# Side-chain replacements in a nanobody designed against a DUF3870 domain-containing protein

Target, a DUF3870 domain-containing protein from Bacillota: MGQHETIYIVGNAKAGQNNPITLNYGQFFIAFVVHRETGEILECGASVMLDVTNRFIRQLFVGKSMETSPFEVQKELEARYFGSSQKAILTAFKDAQRKFNLYKQGEKVDLQGI

Starting binder, a 120-residue nanobody (VHH): ELQLVESGGGLVQAGGSLTVSCAASGDISSALLMGWSRQAPGKERELVAEIFSGGSINYADTVKGRFTISRDNAKNTLYLQMNSLKPEDTAMYYCAADLVTDDGEDEDHWGQGTQVTVSG

Here is the predicted structure of the unmutated complex.
Amino acid sequence: MGQHETIYIVGNAKAGQNNPITLNYGQFFIAFVVHRETGEILECGASVMLDVTNRFIRQLFVGKSMETSPFEVQKELEARYFGSSQKAILTAFKDAQRKFNLYKQGEKVDLQGI
Amino acid sequence: ELQLVESGGGLVQAGGSLTVSCAASGDISSALLMGWSRQAPGKERELVAEIFSGGSINYADTVKGRFTISRDNAKNTLYLQMNSLKPEDTAMYYCAADLVTDDGEDEDHWGQGTQVTVSG
């Protein structure tokens, strides 16, 4: 095992036009703490205004992994998340998955956004 | 513009095998994943199999052990080998590619589908 079991990955997404998040940040993002070998999501937090929204997003992702199908996440979001950031959440997760894949391949990870 | 074209569908008897193919007309080297989904009449589209750019593969529980996804980068083609087919596998099979750009744009690309019908 390496010296550290977890890594920190930020997934970015453009928020929709007229989204309050866009007015303050320019982009929507979710930060993930994941196991470096398995991609298991141990912690996450999103750039959202309401704590209740962030708690829901944490409940959605903690226990999943960077290898969880984004199709599965999309279906859960469509069924349970009725907010304007629904697509942004999915895109942010996909961006984090892309970065995890690059990390696993030993390639450079683009740090655009945070 | 990326285009995905499925082929290889058809009628097959239960217990039989079939391979469906997806030819891509554009560059897929930056795709996060490619995969297969299916939709039977009156049902929601469901994931069948997907392969990530890093090589990881996911299968739906209903096809695990019977179906194999593979990718031929030289031919720019995705395959789904289906063995031990069941009538419940009857569906329109769709190829998909998911491209996520560095600036957080998300592009989903889908083919038109190929019909697989399992009789008996």

The site had two adjoining parts. In one, the target's loop residues Glu67 and Ser69 led into the nonpolar Pro70 and Phe71. The other was a polar helical face bearing Thr91, Lys94, Asp95, Gln97, Arg98 and Asn101. Numbering runs sequentially along each chain and follows no antibody scheme. All structures and effects on binding were computed rather than measured.

## Round 1: M34V

Binder Met34, in CDR1, had no stable contact with the target and was replaced by valine. In the M34V variant, the predicted interaction was preserved, and the starting design remained the running best. Val34 made no stable contact either, which probably explains the neutral result.

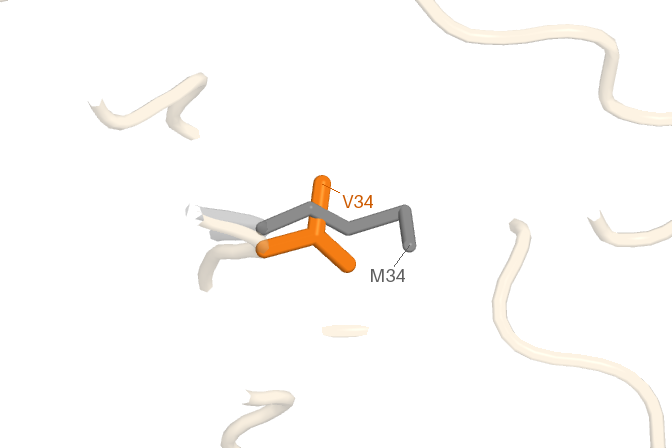
The M34V replacement, with the old side chain in gray and the new in orange; target residues, otherwise blue, are too distant to be drawn. Dashes in these pictures mark polar contacts in a single prediction; the text goes by what most predictions agree on, which may be fewer bonds.

## Round 2: D98L and V100Y

In CDR3, Asp98 formed a salt bridge with target Lys94, and Val100 lay against target Lys94 and Asp95. The D98L/V100Y mutant was classified as affinity-enhancing in the prediction and became the running best.

Leu98 rested on target Pro70 and Lys94, while Tyr100 hydrogen-bonded to target Asp95 and lay against Arg98. Binder Leu33, Phe52 and Gly54 gained contacts, whereas Ser53 lost its hydrogen bond and Asp102 and Asp103 their salt bridges. Added nonpolar packing may have outweighed these losses, although this round alone could not assign the gain to either replacement.

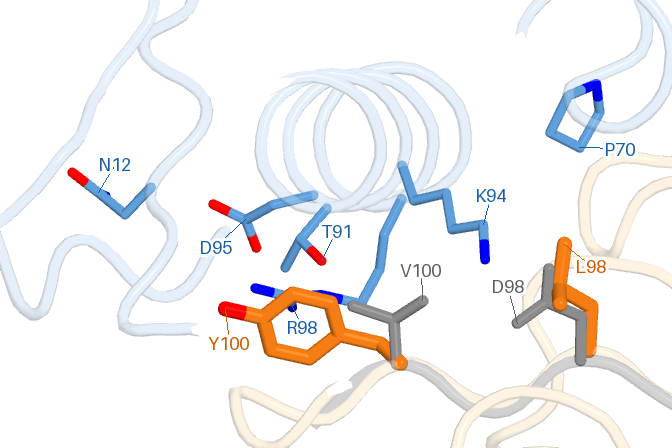
D98L and V100Y, with target residues including Pro70, Lys94, Asp95 and Arg98.

## Round 3: S56D and T101Y

Ser56 in CDR2 hydrogen-bonded to target Glu67, while Thr101 in CDR3 had no persistent partner. Predicted binding strength for the S56D/T101Y variant was far lower than for the running best, and the pair was dropped. The complex could not be modelled reliably. An aspartate beside target Glu67 might be repelled, but the bulky tyrosine could also have contributed.

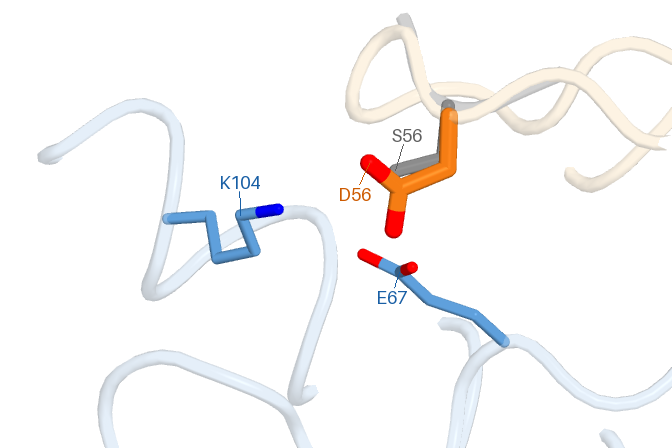
S56D, superimposed on the earlier design's pose, with target Glu67 and Lys104.

## Round 4: F52E and G54N

In CDR2, Phe52 contacted target Glu67, Pro70, Gln97 and Asn101, and the Gly54 backbone hydrogen-bonded to that same asparagine. In the F52E/G54N variant, the modelled interaction was greatly weakened, and neither replacement was kept. The binder's placement was uncertain. Exchanging a ring that spanned both parts of the site for a carboxylate near target Glu67 was plausibly costly, though its effect was not separated from that of G54N.

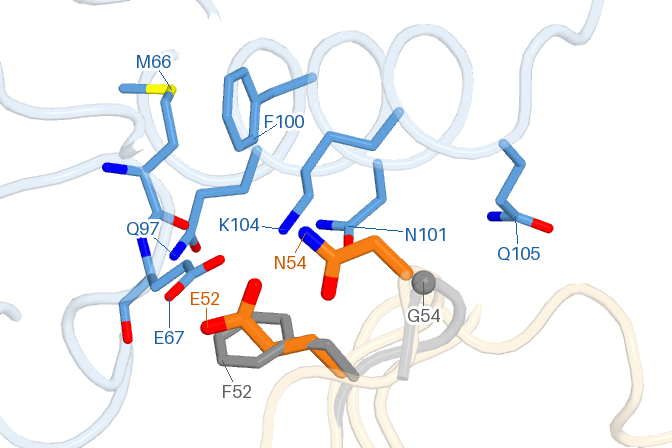
F52E and G54N, superimposed on the earlier design's pose, with target residues including Glu67, Gln97 and Asn101.

## Round 5: G54S and E107I

Binder Gly54 met target Asn101 through its backbone, and Glu107 in CDR3 had no lasting contact. The G54S/E107I mutant was predicted to be roughly affinity-neutral and was not carried forward.

Ser54 touched and hydrogen-bonded to target Asn101. Binder Tyr100 and Asp106 gained contacts, while Leu33, Phe52 and Leu98 lost some packing, so gains and losses may have cancelled.

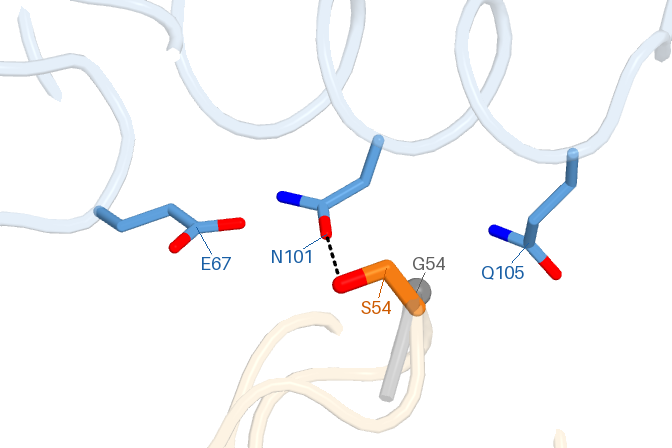
G54S, with target Glu67, Asn101 and Gln105.

## Round 6: E107Y

Binder Glu107, still without a regular target partner, was replaced by tyrosine. Computed binding strength for the E107Y variant was far lower than for the running best, which was retained. No dependable pose emerged, and the contacts did not explain the result. Because isoleucine had been tolerated here alongside G54S, loss of charge alone seemed an unlikely cause.

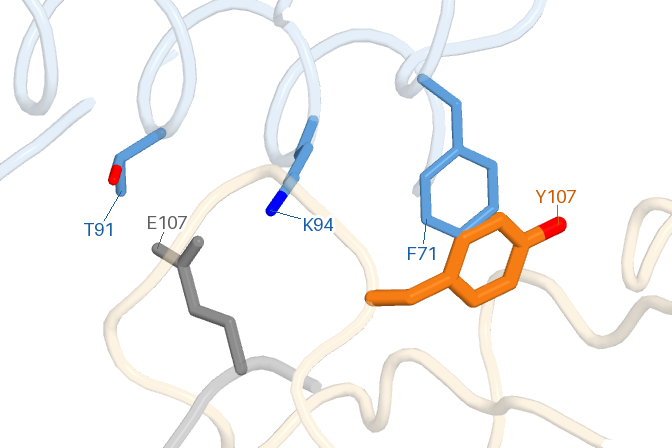
E107Y, superimposed on the earlier design's pose, with target Phe71, Thr91 and Lys94.

## Round 7: L33M and Y100N

Leu33 in CDR1 sat against target Pro70 and Phe71, and binder Tyr100 engaged target Asp95 and Arg98. In the L33M/Y100N variant, the predicted interaction was strengthened, making it the running best.

Met33 kept the partners of the leucine, whereas Asn100 only grazed target Arg98, and binder Phe52 lost contact with target Gln97. The contacts offered no clear reason for the gain. A flexible methionine may have fitted the nonpolar patch better, or removing the tyrosine may have relieved crowding.

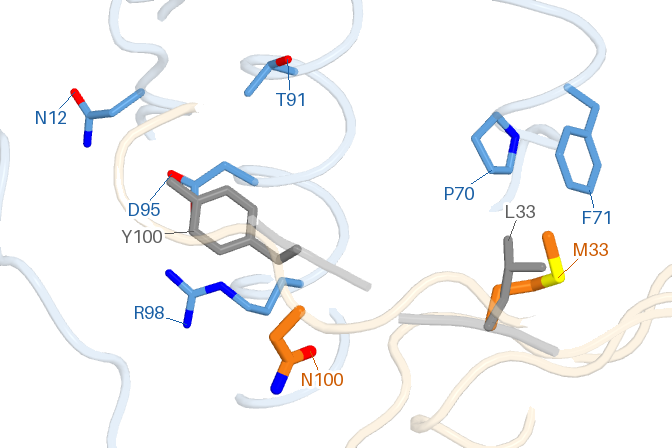
L33M and Y100N, with target residues including Pro70, Phe71, Asp95 and Arg98.

## Round 8: L32D and S56K

Leu32 in CDR1 lay across target Lys94, Gln97 and Arg98, and binder Ser56 hydrogen-bonded to target Glu67 and Lys104. The L32D/S56K mutant was computed to be strongly affinity-reducing and was set aside.

Although each new charge looked complementary to a nearby target residue, no trustworthy binding geometry was obtained. Aspartate may have lacked the nonpolar surface needed to cover the target's long side chains, or lysine may have been repelled by target Lys104.

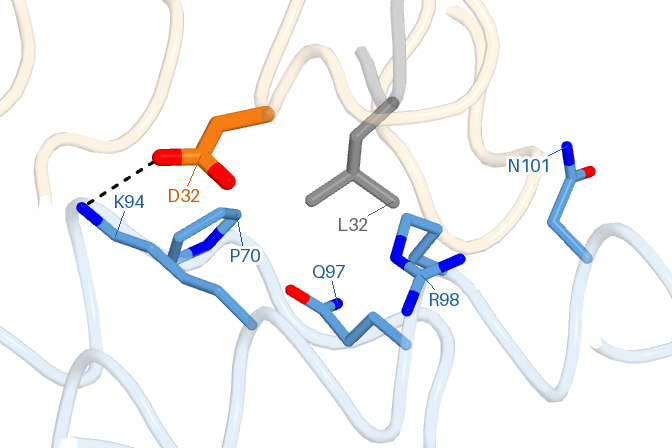
L32D, with target Pro70, Lys94, Gln97, Arg98 and Asn101.

## Round 9: L98D

Binder Leu98, then touching target Pro70, Phe71 and Lys94, was returned to aspartate. Modelled binding strength for the L98D variant was far lower than for the running best, so leucine stayed.

Asp98 regained the salt bridge with target Lys94 but left Pro70 and Phe71, and binder Gly54 lost its backbone hydrogen bond. This single replacement suggested that covering the nonpolar patch was worth more than a further charge pair with Lys94.

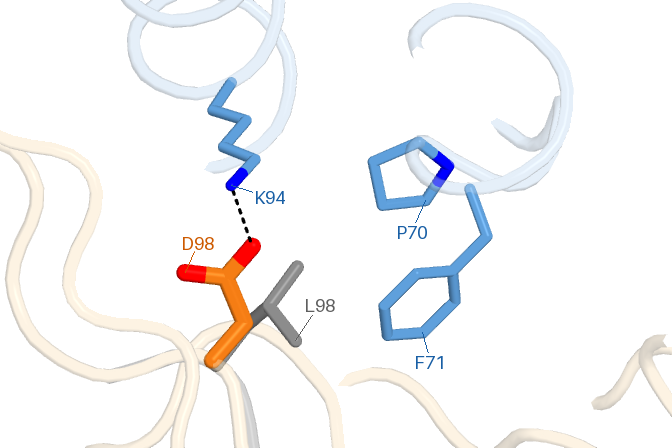
L98D, with target Pro70, Phe71 and Lys94.

## Round 10: N100V

Binder Asn100, in only marginal contact with target Arg98, was returned to the starting valine. In the N100V variant, the computed interaction was greatly strengthened, and it became the running best.

Val100 fitted against target Lys94 and Asp95, and binder Asp106 gained a salt bridge with target Lys87. A compact, branched side chain probably filled the space beside the helix without the cost of stripping water from an amide.

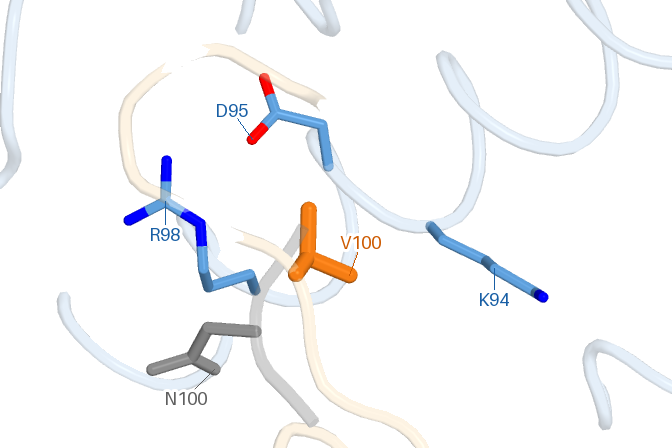
N100V, with target Lys94, Asp95 and Arg98.

## Round 11: L98H

Binder Leu98, which rested on target Pro70 and Phe71, was replaced by histidine. The prediction classed the L98H mutant as strongly affinity-reducing, and it was discarded. Its placement was too uncertain for contacts to be assigned. As with aspartate, a polar side chain appeared poorly suited to this nonpolar surface.

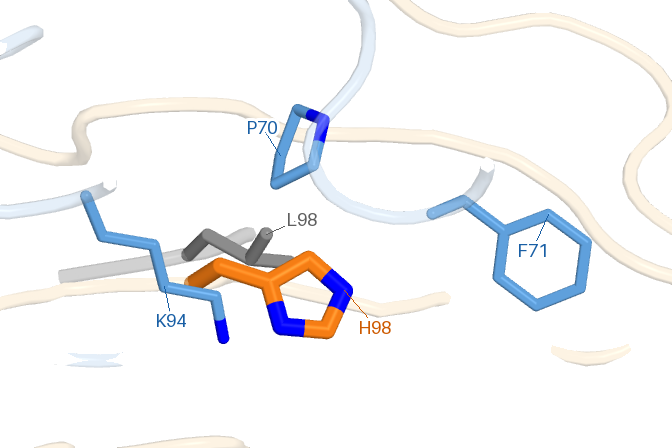
L98H, with target Pro70, Phe71 and Lys94.

## Round 12: S56P and D106N

Binder Ser56 hydrogen-bonded to target Glu67, while Asp106 in CDR3 formed salt bridges with target Lys87 and Lys94 and a hydrogen bond with Thr91. Expected binding strength for the S56P/D106N variant fell far below that of the running best, which was unchanged.

The variant had no reliable modelled pose. Proline removes the hydroxyl and constrains the backbone, and asparagine removes the charge, so either could have been responsible.

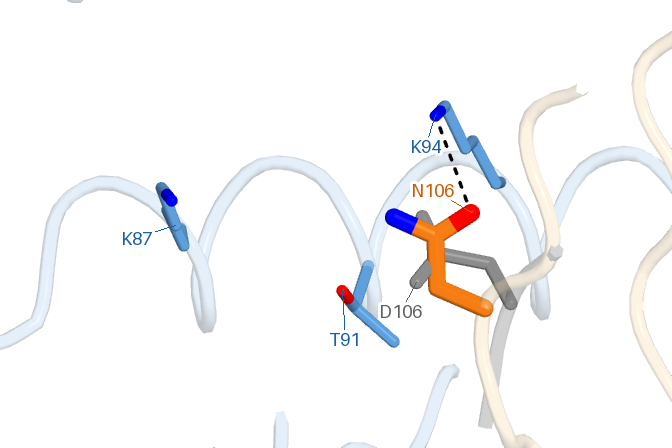
D106N, with target Lys87, Thr91 and Lys94.

## Round 13: S56G

Binder Ser56, which both touched and hydrogen-bonded to target Glu67, was replaced by glycine. In the S56G variant, the predicted interaction was weakened, and serine was retained. Gly56 scarcely reached the glutamate. The lost hydrogen bond was a likely cause, perhaps together with greater loop flexibility.

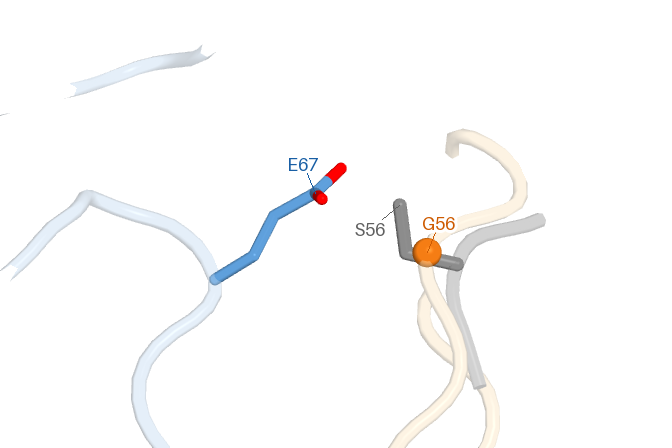
S56G, with target Glu67.

## Round 14: D106M

Binder Asp106, the partner of target Lys87, Thr91 and Lys94, was replaced by methionine. The D106M mutant was predicted to be strongly affinity-reducing and was not kept.

Met106 lay along target Lys94, Asp95 and Arg98, without the salt bridges or hydrogen bond. Some contacts appeared elsewhere, but binder Leu47 and Leu98 lost target Phe71, and binder Leu32 lost target Lys94. Nonpolar packing apparently could not substitute for a carboxylate between the lysines.

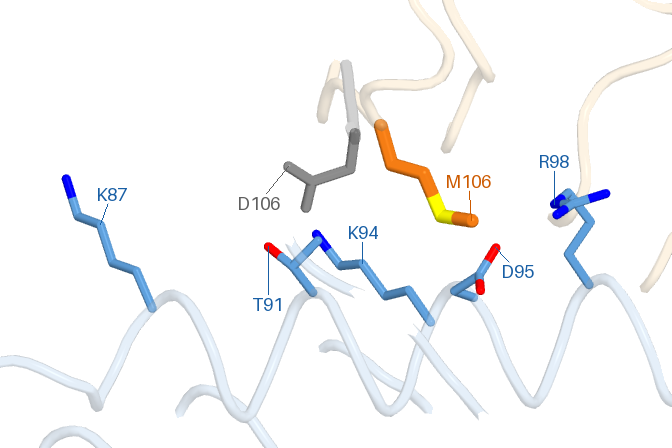
D106M, with target Lys87, Thr91, Lys94, Asp95 and Arg98.

## Round 15: V100Y

Binder Val100, seated against target Lys94 and Asp95, was replaced by tyrosine, this time alone. Predicted binding strength for the V100Y variant was far lower than for the running best, so valine remained.

Tyr100 contacted target Asp95 and Arg98 but not Lys94. Binder Asp106 lost its salt bridge with target Lys87, and the hydrogen bond to target Asn101 passed from binder Gly54 to Ser53. The large ring may have displaced CDR3. This suggested that the gain in round 2 had come from D98L, although the surrounding sequence differed.

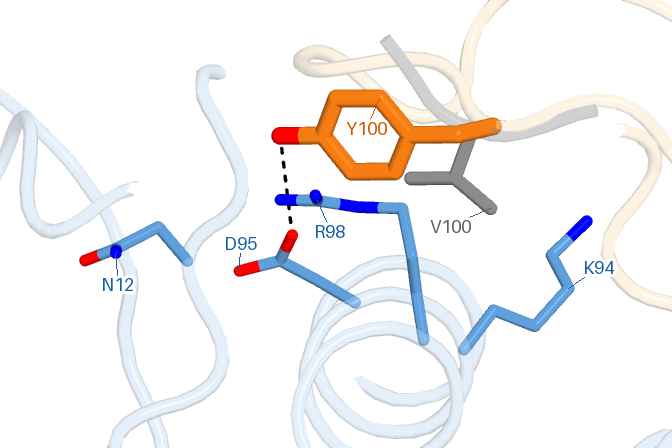
V100Y, with target Asn12, Lys94, Asp95 and Arg98.

## Round 16: D102K and D106Y

Binder Asp102 formed a salt bridge with target Arg98 while lying near the like-charged target Asp110. Binder Asp106 engaged target Lys87, Thr91 and Lys94. In the D102K/D106Y variant, the modelled interaction was greatly weakened, and the pair was rejected.

Lys102 found no stable partner. Tyr106 spread along the helix and hydrogen-bonded to target Asp95 and Arg98, but binder Leu47 and Leu98 again lost target Phe71, and binder Val100 lost target Lys94. The new contacts probably failed to compensate for the missing salt bridges, though the cost could not be divided between the replacements.

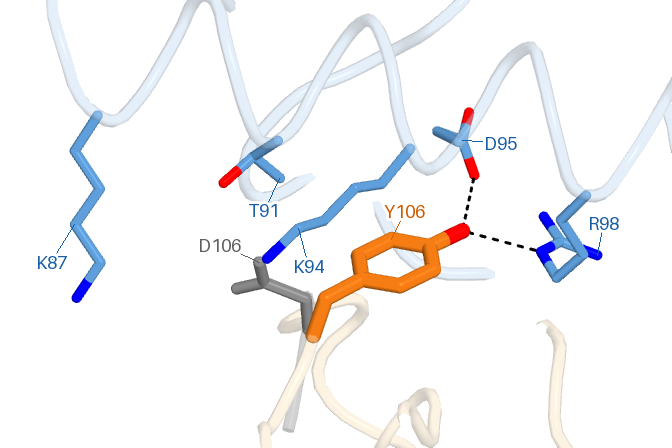
D106Y, with target Lys87, Thr91, Lys94, Asp95 and Arg98.

## The resulting design

The overall best was the round 10 variant, which was predicted to bind far better than the start and had a confidently modelled interface. It differed from the start only by L33M and D98L.

Final sequence: ELQLVESGGGLVQAGGSLTVSCAASGDISSALMMGWSRQAPGKERELVAEIFSGGSINYADTVKGRFTISRDNAKNTLYLQMNSLKPEDTAMYYCAALLVTDDGEDEDHWGQGTQVTVSG

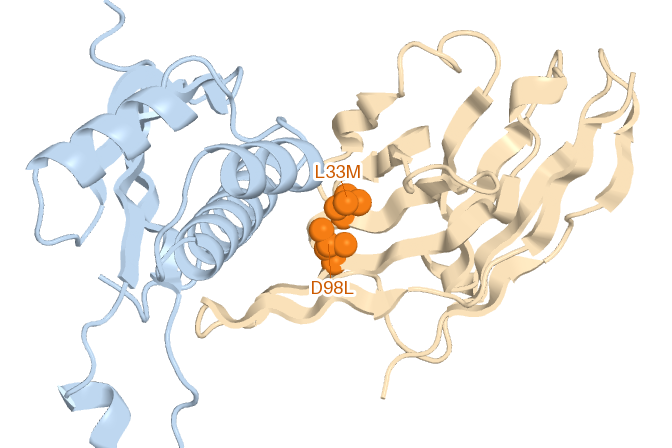
The whole final complex, with the target in pale blue, the binder in pale orange and the side chains that differ from the start as orange spheres.

## What the predictions favored

The predictions favored nonpolar cover over target Pro70 and Phe71, most clearly from leucine at binder position 98. Binder Met33, Phe52 and the framework residues Leu47 and Trp110 shared this patch, although their individual contributions were not isolated. Along the target helix, the preference was for a compact valine at binder position 100 and an aspartate at 106, within reach of target Lys87, Thr91 and Lys94. Binder Leu32 added packing there, and Asp102 and Asp108 paired with target Arg98 and Lys94, respectively. At the target loop, a small hydrogen-bonding serine at binder position 56 suited target Glu67, alongside hydrogen bonds from binder Glu50 and Asn58.

In the binder, the predictions disfavored polar residues at 98, tyrosine or asparagine at 100, loss of the carboxylate at 106, glycine at 56 and, for unclear reasons, tyrosine at 107. Acidic residues at 32, 52 and 56 also fared poorly, but were tried only in pairs. Despite the site's many basic residues, the favored design combined well-placed carboxylates with close nonpolar packing, and giving up that packing for more negative charge did not improve predicted binding.